Designing a small binder for a Pseudomonas 3'-5' exonuclease

A tryptophan at the end of a strand marks this site on a Pseudomonas 3'-5' exonuclease, amid hydrophobic side chains and an acidic patch. The structures are computed, and each outcome reflects a predicted interface rather than a measured affinity.

Target sequence, possibly a single domain: MNIEAKLLHLQAIQNLLAPYRYLYCVDLEATCDEVGESESPRQLAVVPAQMETIEIGLVVIDLETLEIVDEFQRFVRPQINPILTDFCKKLTSVQQTDVDSAGTYVEVGEELGAFLAQYPNAAWASWGNYDARQLKQDAGF

Starting binder: QVRFKFNPDKLSLDDLDAFFAVIRAAPDRFFKRDRKHFHLYIYSGAEGLFGGDDDDDDALEDAEVVEIDLSDL

This is the structural model for those sequences.
């Protein structure tokens, strides 16, 4: 246990989250391809700028009770690279049929917006450094 | 009715540990693969993270992000 790290995290969290009732914690899966550390980058079927969200998982935490009070999970149909690479399927366990039957990013986004309207006064959190940028990139397509 | 608010003066280290245990376990509710998450990123002022066709690039650049290293907890 690193007590100094816990105290720093506690202070930062308390200052940041004090005005909010809920926390939306989101994690994503996206289309991807294998990247070798020593290999040419031109051989990728999916480049980073073309990555598309294929699964959204979100929990709503009530910050007054510190409990999960709801959850939202959806697959998303990719449009730029609609056929998942073998690498992506292995990494994410997402099947081609999951995404083929799913709504588009815009359709799923509308469902998510309606879902989150039940939980006003919320902050966002993500387990991935790139989740906010990924969602912004999806919206640009 | 006693209500807990996320308040620095009332939150114990045990409460923090319980909070992060929930956060560490939450992705297992959705994803079939075993995932190990070592960081949580909390966004201040970043309304519209999931904002449809909004053009708020500056909002993301202005958002204050707190990175929490879950491996230390």

Substitutions are always in the binder. Each variant is built from, and compared with, the best binder so far, called the working design.

Problem. Is binding lost with R3K/L16I?

Solution. No, predicted binding is preserved, and the starting binder stays the working design. Binder position 3 only grazes target E64 either way. In the first helix, I16 keeps leucine's contact with target L10 and gives up target K6, at no evident cost.

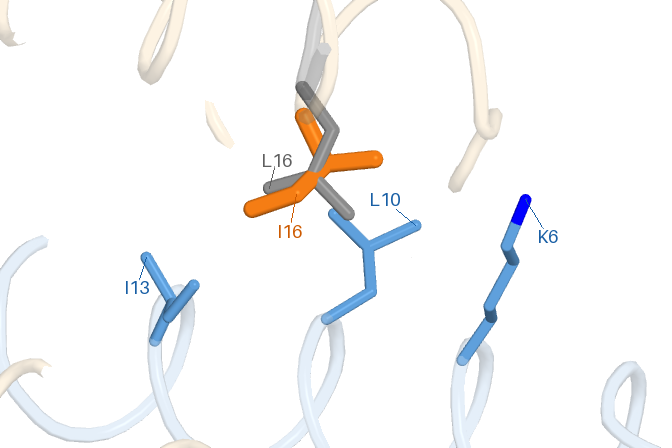
L16I near target K6, L10 and I13, with old side chains gray, new ones orange and target residues blue. These views use one predicted model apiece and draw its polar contacts as dashes; some don't hold up in repeat predictions, and the text doesn't count them.

Problem. Does L40P/Y43W/A46V give better affinity than the working design has?

Solution. No, predicted affinity is poorer, and the model cannot place the binder reliably. Binder L40 and Y43 belong to a strand that pairs with target W124 and S126. Proline lacks a backbone NH and may disrupt that strand, though the substitutions cannot be separated.

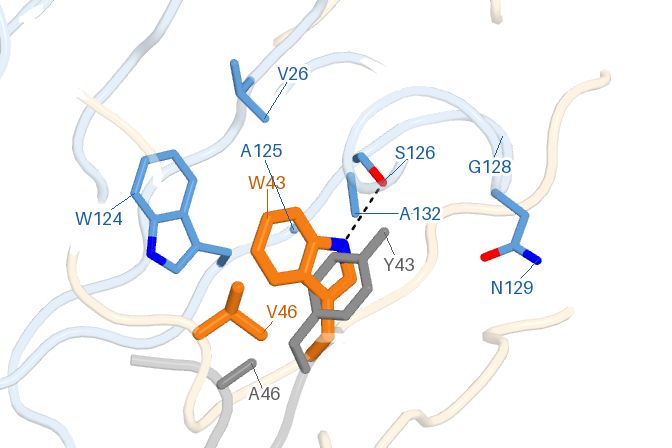
Y43W and A46V with target W124, S126 and neighbors.

Problem. How does F19V/G45I look for binding?

Solution. Poor: predicted binding deteriorates, leaving no trustworthy pose. Valine may be too short to replace binder F19 against target I61 and L66, or isoleucine may strain the loop where glycine skims target Y20.

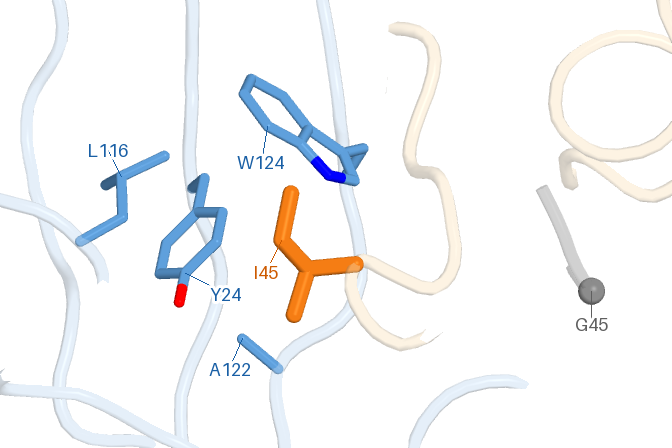
G45I, laid onto the earlier pose, with target Y24, A122 and W124.

Problem. Is binding lost with V22F/R33H/Y41F?

Solution. Yes, predicted binding declines, and the placement becomes uncertain. Phenylalanine adds bulk where binder V22 meets target I68, histidine is unlikely to keep binder R33's salt bridge to target E29, and Y41F removes a hydroxyl near target N129. Any of these could matter.

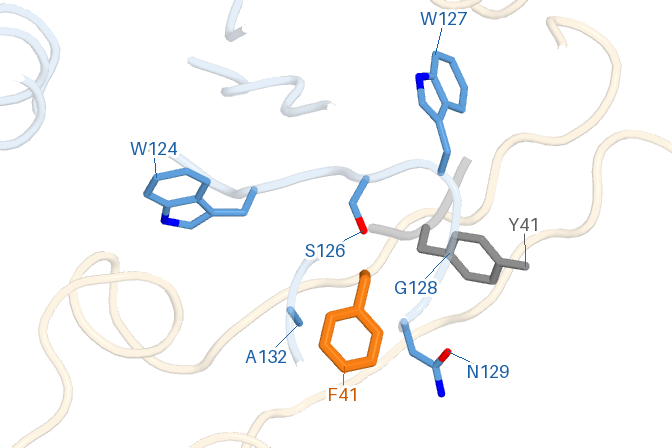
Y41F with target S126, W127, G128 and N129.

Problem. Does F30V/A46F improve on the working design's affinity?

Solution. No, computed affinity is about equal, so neither is kept. Binder V30 retains phenylalanine's contacts except target Q73, while binder F46 adds packing on target Y24, L116 and W124. These loop changes may offset each other.

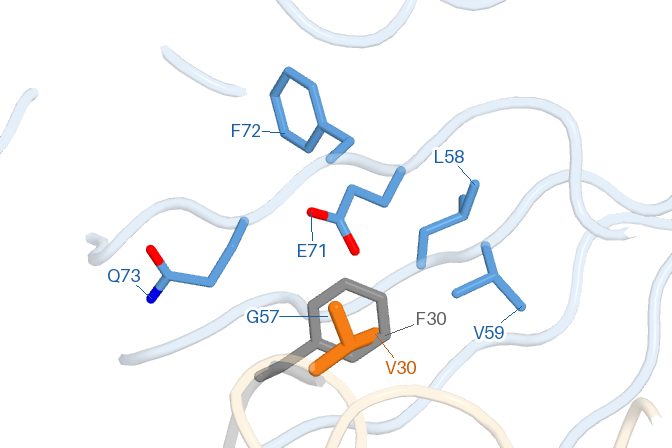
F30V with target G57, V59, E71 and Q73.

Problem. How does F6P/V22L/P27L look for binding?

Solution. Promising: predicted binding improves, and this becomes the working design. In the first helix, L22 reaches beyond target I68 to I61 and L66, while L27 adds target C25 and S126 to proline's contact with W127. Binder position 6 moves from target Q14 to E64. Fuller hydrophobic packing plausibly helps, but the credit belongs to the set.

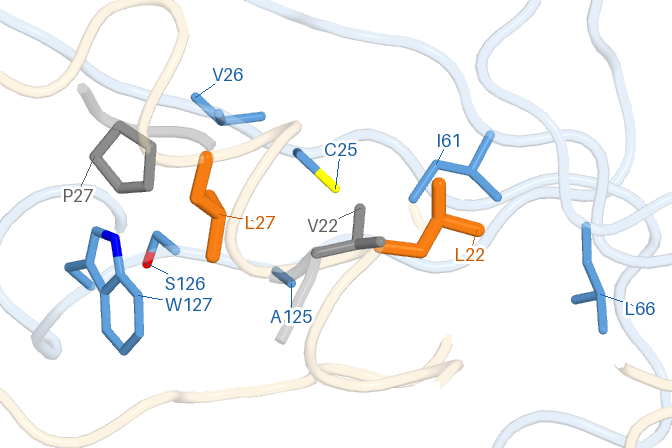
P27L and V22L with target C25, I61, L66 and W127, the old binder laid onto the new pose.

Problem. Is binding lost with F30L/H39I/Y43L?

Solution. Yes, modelled binding declines. Binder L30 trades target E71 and Q73 for L58 and W127, and binder I39 loses histidine's backbone hydrogen bond to target G128. Binder L43 still pairs with target W124, so any loosening of the strand seems to lie at position 39.

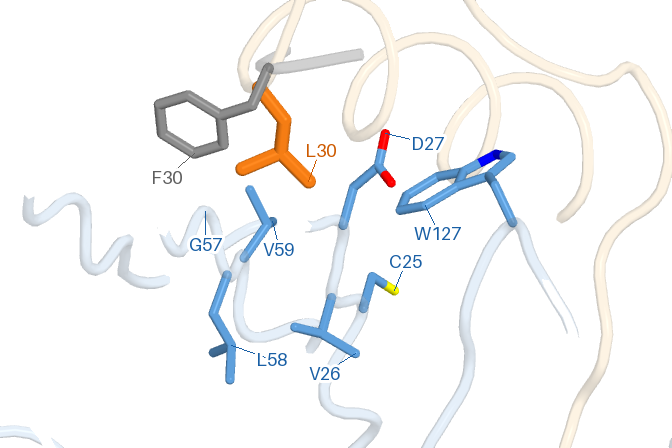
F30L with target G57, L58, V59 and W127.

Problem. Does F30R/H39R give better affinity than the working design has?

Solution. No, poorer affinity is predicted. Binder R39 keeps the backbone bond to target G128, and binder R30 forms salt bridges with target E55 and E71 but leaves V59. The new charge pairs may not repay burying arginine in a partly hydrophobic spot.

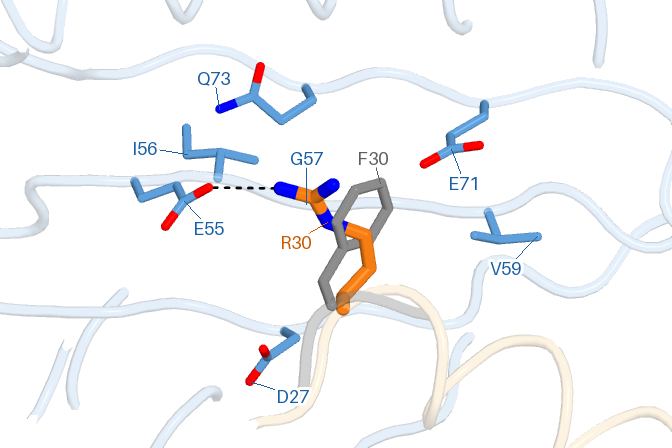
F30R with target E55, V59 and E71.

Problem. How does L13Q/L27I look for binding?

Solution. Very poor: predicted binding deteriorates sharply, with no dependable pose. Glutamine brings a polar group to where binder L13 rests on target I3, K6 and L7. Isoleucine branches nearer the backbone than binder L27 and may fit less well against target C25 and W127.

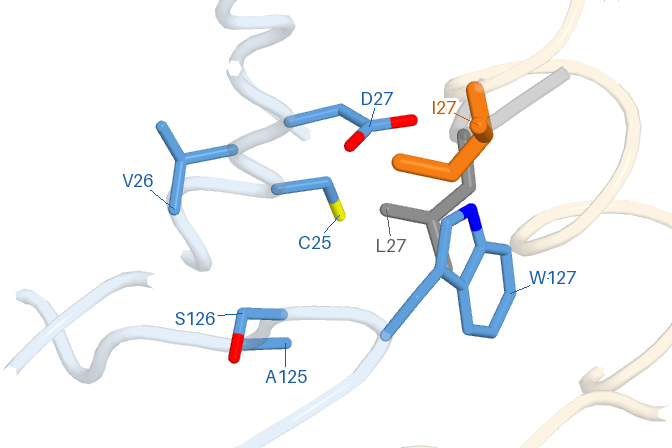
L27I with target C25, S126 and W127.

Problem. Is binding lost with D17K/I42T?

Solution. Yes, predicted binding declines, and the pose shifts. Reversing the charge at binder position 17 removes the salt bridge to target K6. In the strand, T42 meets target L16 and Y20, but is more polar than the isoleucine that lightly touched this hydrophobic surface.

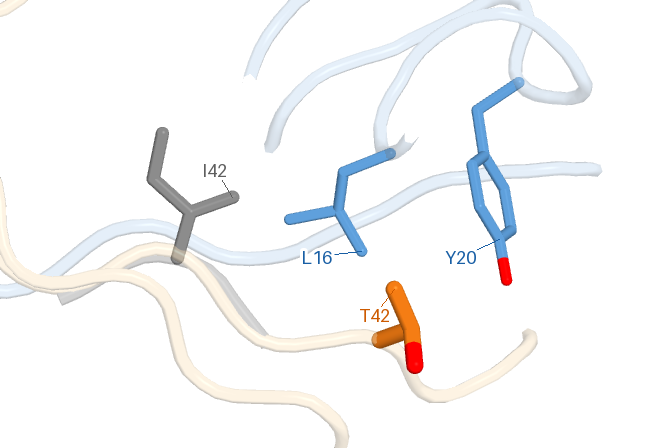
I42T with target L16 and Y20, the old binder laid onto the new pose.

Problem. Does A26V/F30E/K32Y improve on the working design's affinity?

Solution. No, computed affinity is poorer. Binder V26 swaps target I61 for W127, and binder Y32 gains a hydrogen bond to target W127. Binder E30, however, holds none of phenylalanine's contacts, perhaps repelled by target E55 and E71.

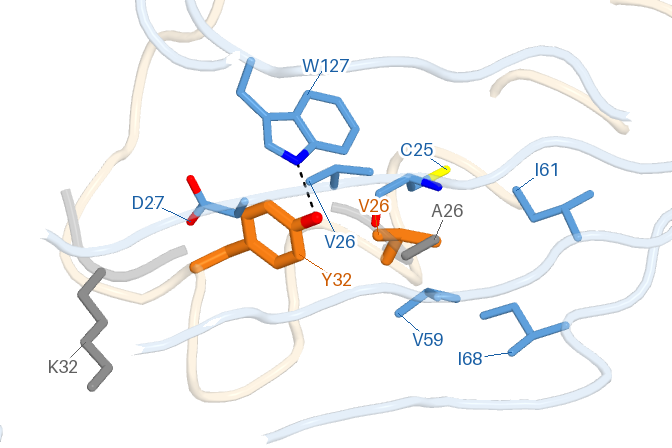
A26V and K32Y with target D27, V59, I61 and W127.

Problem. How does D53S/L73Y look for binding?

Solution. Very promising: predicted binding improves greatly, and both substitutions join the working design. At the binder's C-terminus, leucine only brushes target M1, whereas tyrosine lies against target M1, K6 and H9 and hydrogen-bonds to H9. Binder position 53 has no stable contact either way, so tyrosine is the likelier contributor.

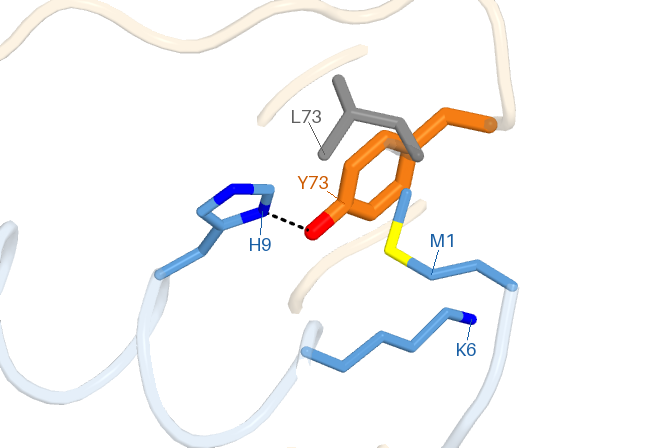
L73Y with target M1, K6 and H9.

Problem. Is binding lost with F4K/F31D?

Solution. No, predicted binding is preserved, and the working design stands. Binder position 4 leaves target E64, and binder D31 replaces broad aromatic packing with a like charge near target D27 and E29. A new salt bridge from binder K32 to target E55 may compensate.

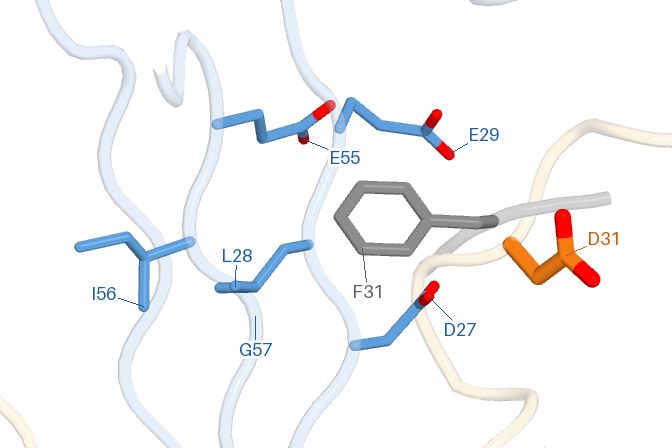
F31D with target D27, E29 and E55.

Problem. Does D28Y/Y41L/Y73K give better affinity than the working design has?

Solution. No, predicted affinity is far poorer. Binder Y28 loses aspartate's hydrogen bond to target W127, while binder L41 keeps tyrosine's contacts. Binder K73 abandons target M1, K6 and H9, consistent with the terminal tyrosine being an anchor.

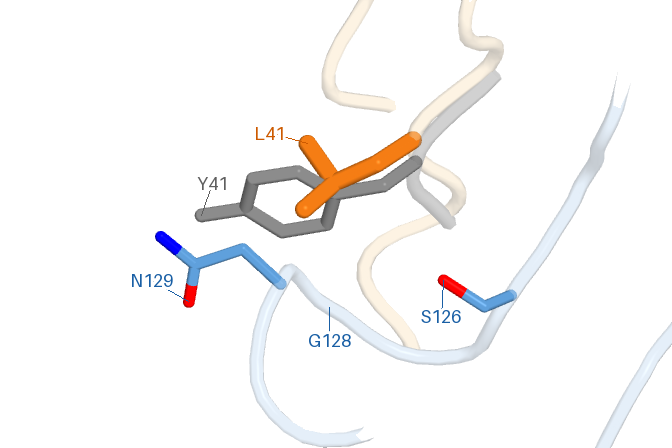
Y41L with target S126, G128 and N129.

Problem. How does I23V/D57A look for binding?

Solution. Promising: modelled binding improves, and the working design takes both. In the first helix, valine turns packing on target L23 into light contact with target L23, C25 and I61. In the second, A57 just reaches target K136 and A139, and binder L60 gains target L135. These small shifts do not clearly explain the gain.

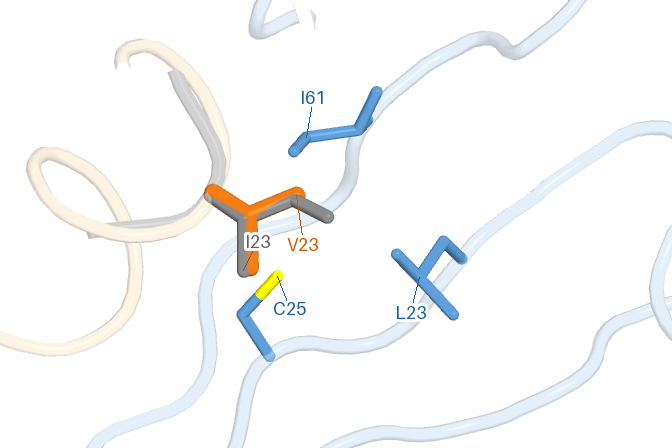
I23V with target L23, C25 and I61.

Problem. Is binding lost with L22R/F31D?

Solution. No, predicted binding holds level, so neither is adopted. Binder R22 still lies along target I61, L66 and I68, and adds a salt bridge to target E67. Binder D31 again gives up the ring's packing without a net penalty.

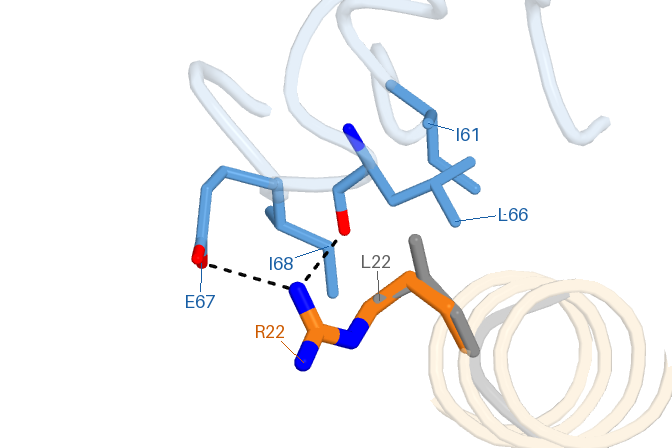
L22R with target I61, L66, E67 and I68.

Problem. Does R29Q/A46V/E61A improve on the working design's affinity?

Solution. No, computed affinity is about equal, and nothing is carried forward. Binder Q29 turns a salt bridge with target E71 into a hydrogen bond, and binder A61 drops one with target K136. Binder V46 exchanges a backbone bond to target A122 for wider packing, which may balance these losses.

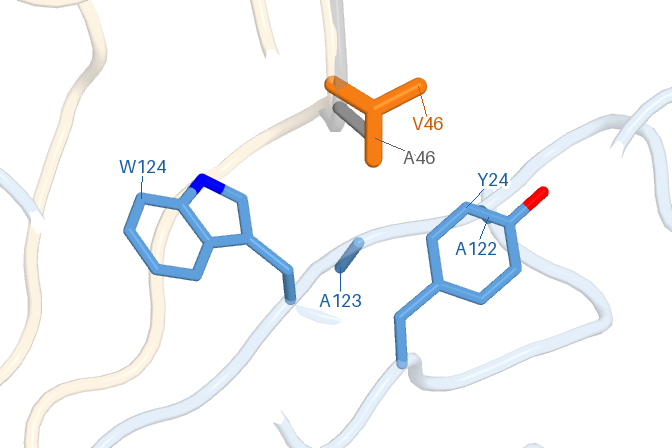
A46V with target Y24, A122, A123 and W124.

Problem. How does F31Y/L40F look for binding?

Solution. Very poor: predicted binding deteriorates sharply. Binder Y31 leaves the patch around target D27 and E55 for target W127, where binder F40 also settles, and binder D17 loses its bridge to target K6. Since variants with aspartate at position 31 tolerate losing that packing, crowding around the tryptophan is a likelier cause.

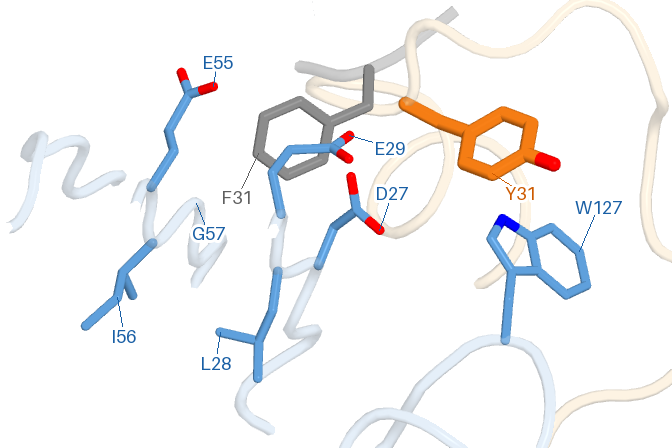
F31Y with target D27, E29, E55 and W127.

The best design overall carries F6P/V22L/I23V/P27L/D53S/D57A/L73Y. Its modelled interface is confident, and its predicted binding is far better than the starting binder's.

Final binder: QVRFKPNPDKLSLDDLDAFFALVRAALDRFFKRDRKHFHLYIYSGAEGLFGGSDDDADALEDAEVVEIDLSDY

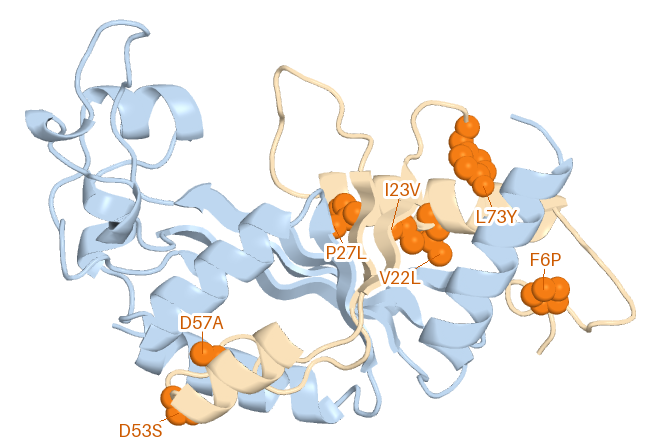
The final complex, target pale blue and binder pale orange, with side chains that differ from the start as orange spheres.

For this target, the predictions favor a binder strand, positions 39 to 43, whose backbone pairs with target G128, S126 and W124. Beside it they favor a helix with leucine at 27 against target C25 and W127, small side chains at 23 and 26, and leucine or arginine at 22 across target I61, L66 and I68. Target K6 and its helix are best met by binder L13, D17 and a terminal tyrosine that hydrogen-bonds to target H9.

Phenylalanine suits binder position 30, over target G57 and V59, although valine appears tolerable. Binder position 46 accepts hydrophobic residues of several sizes. The predictions argue against charge at binder position 30, lysine at 17 or 73, glutamine at 13, and proline or phenylalanine at 40. Every variant combines substitutions, so each of these preferences remains an inference.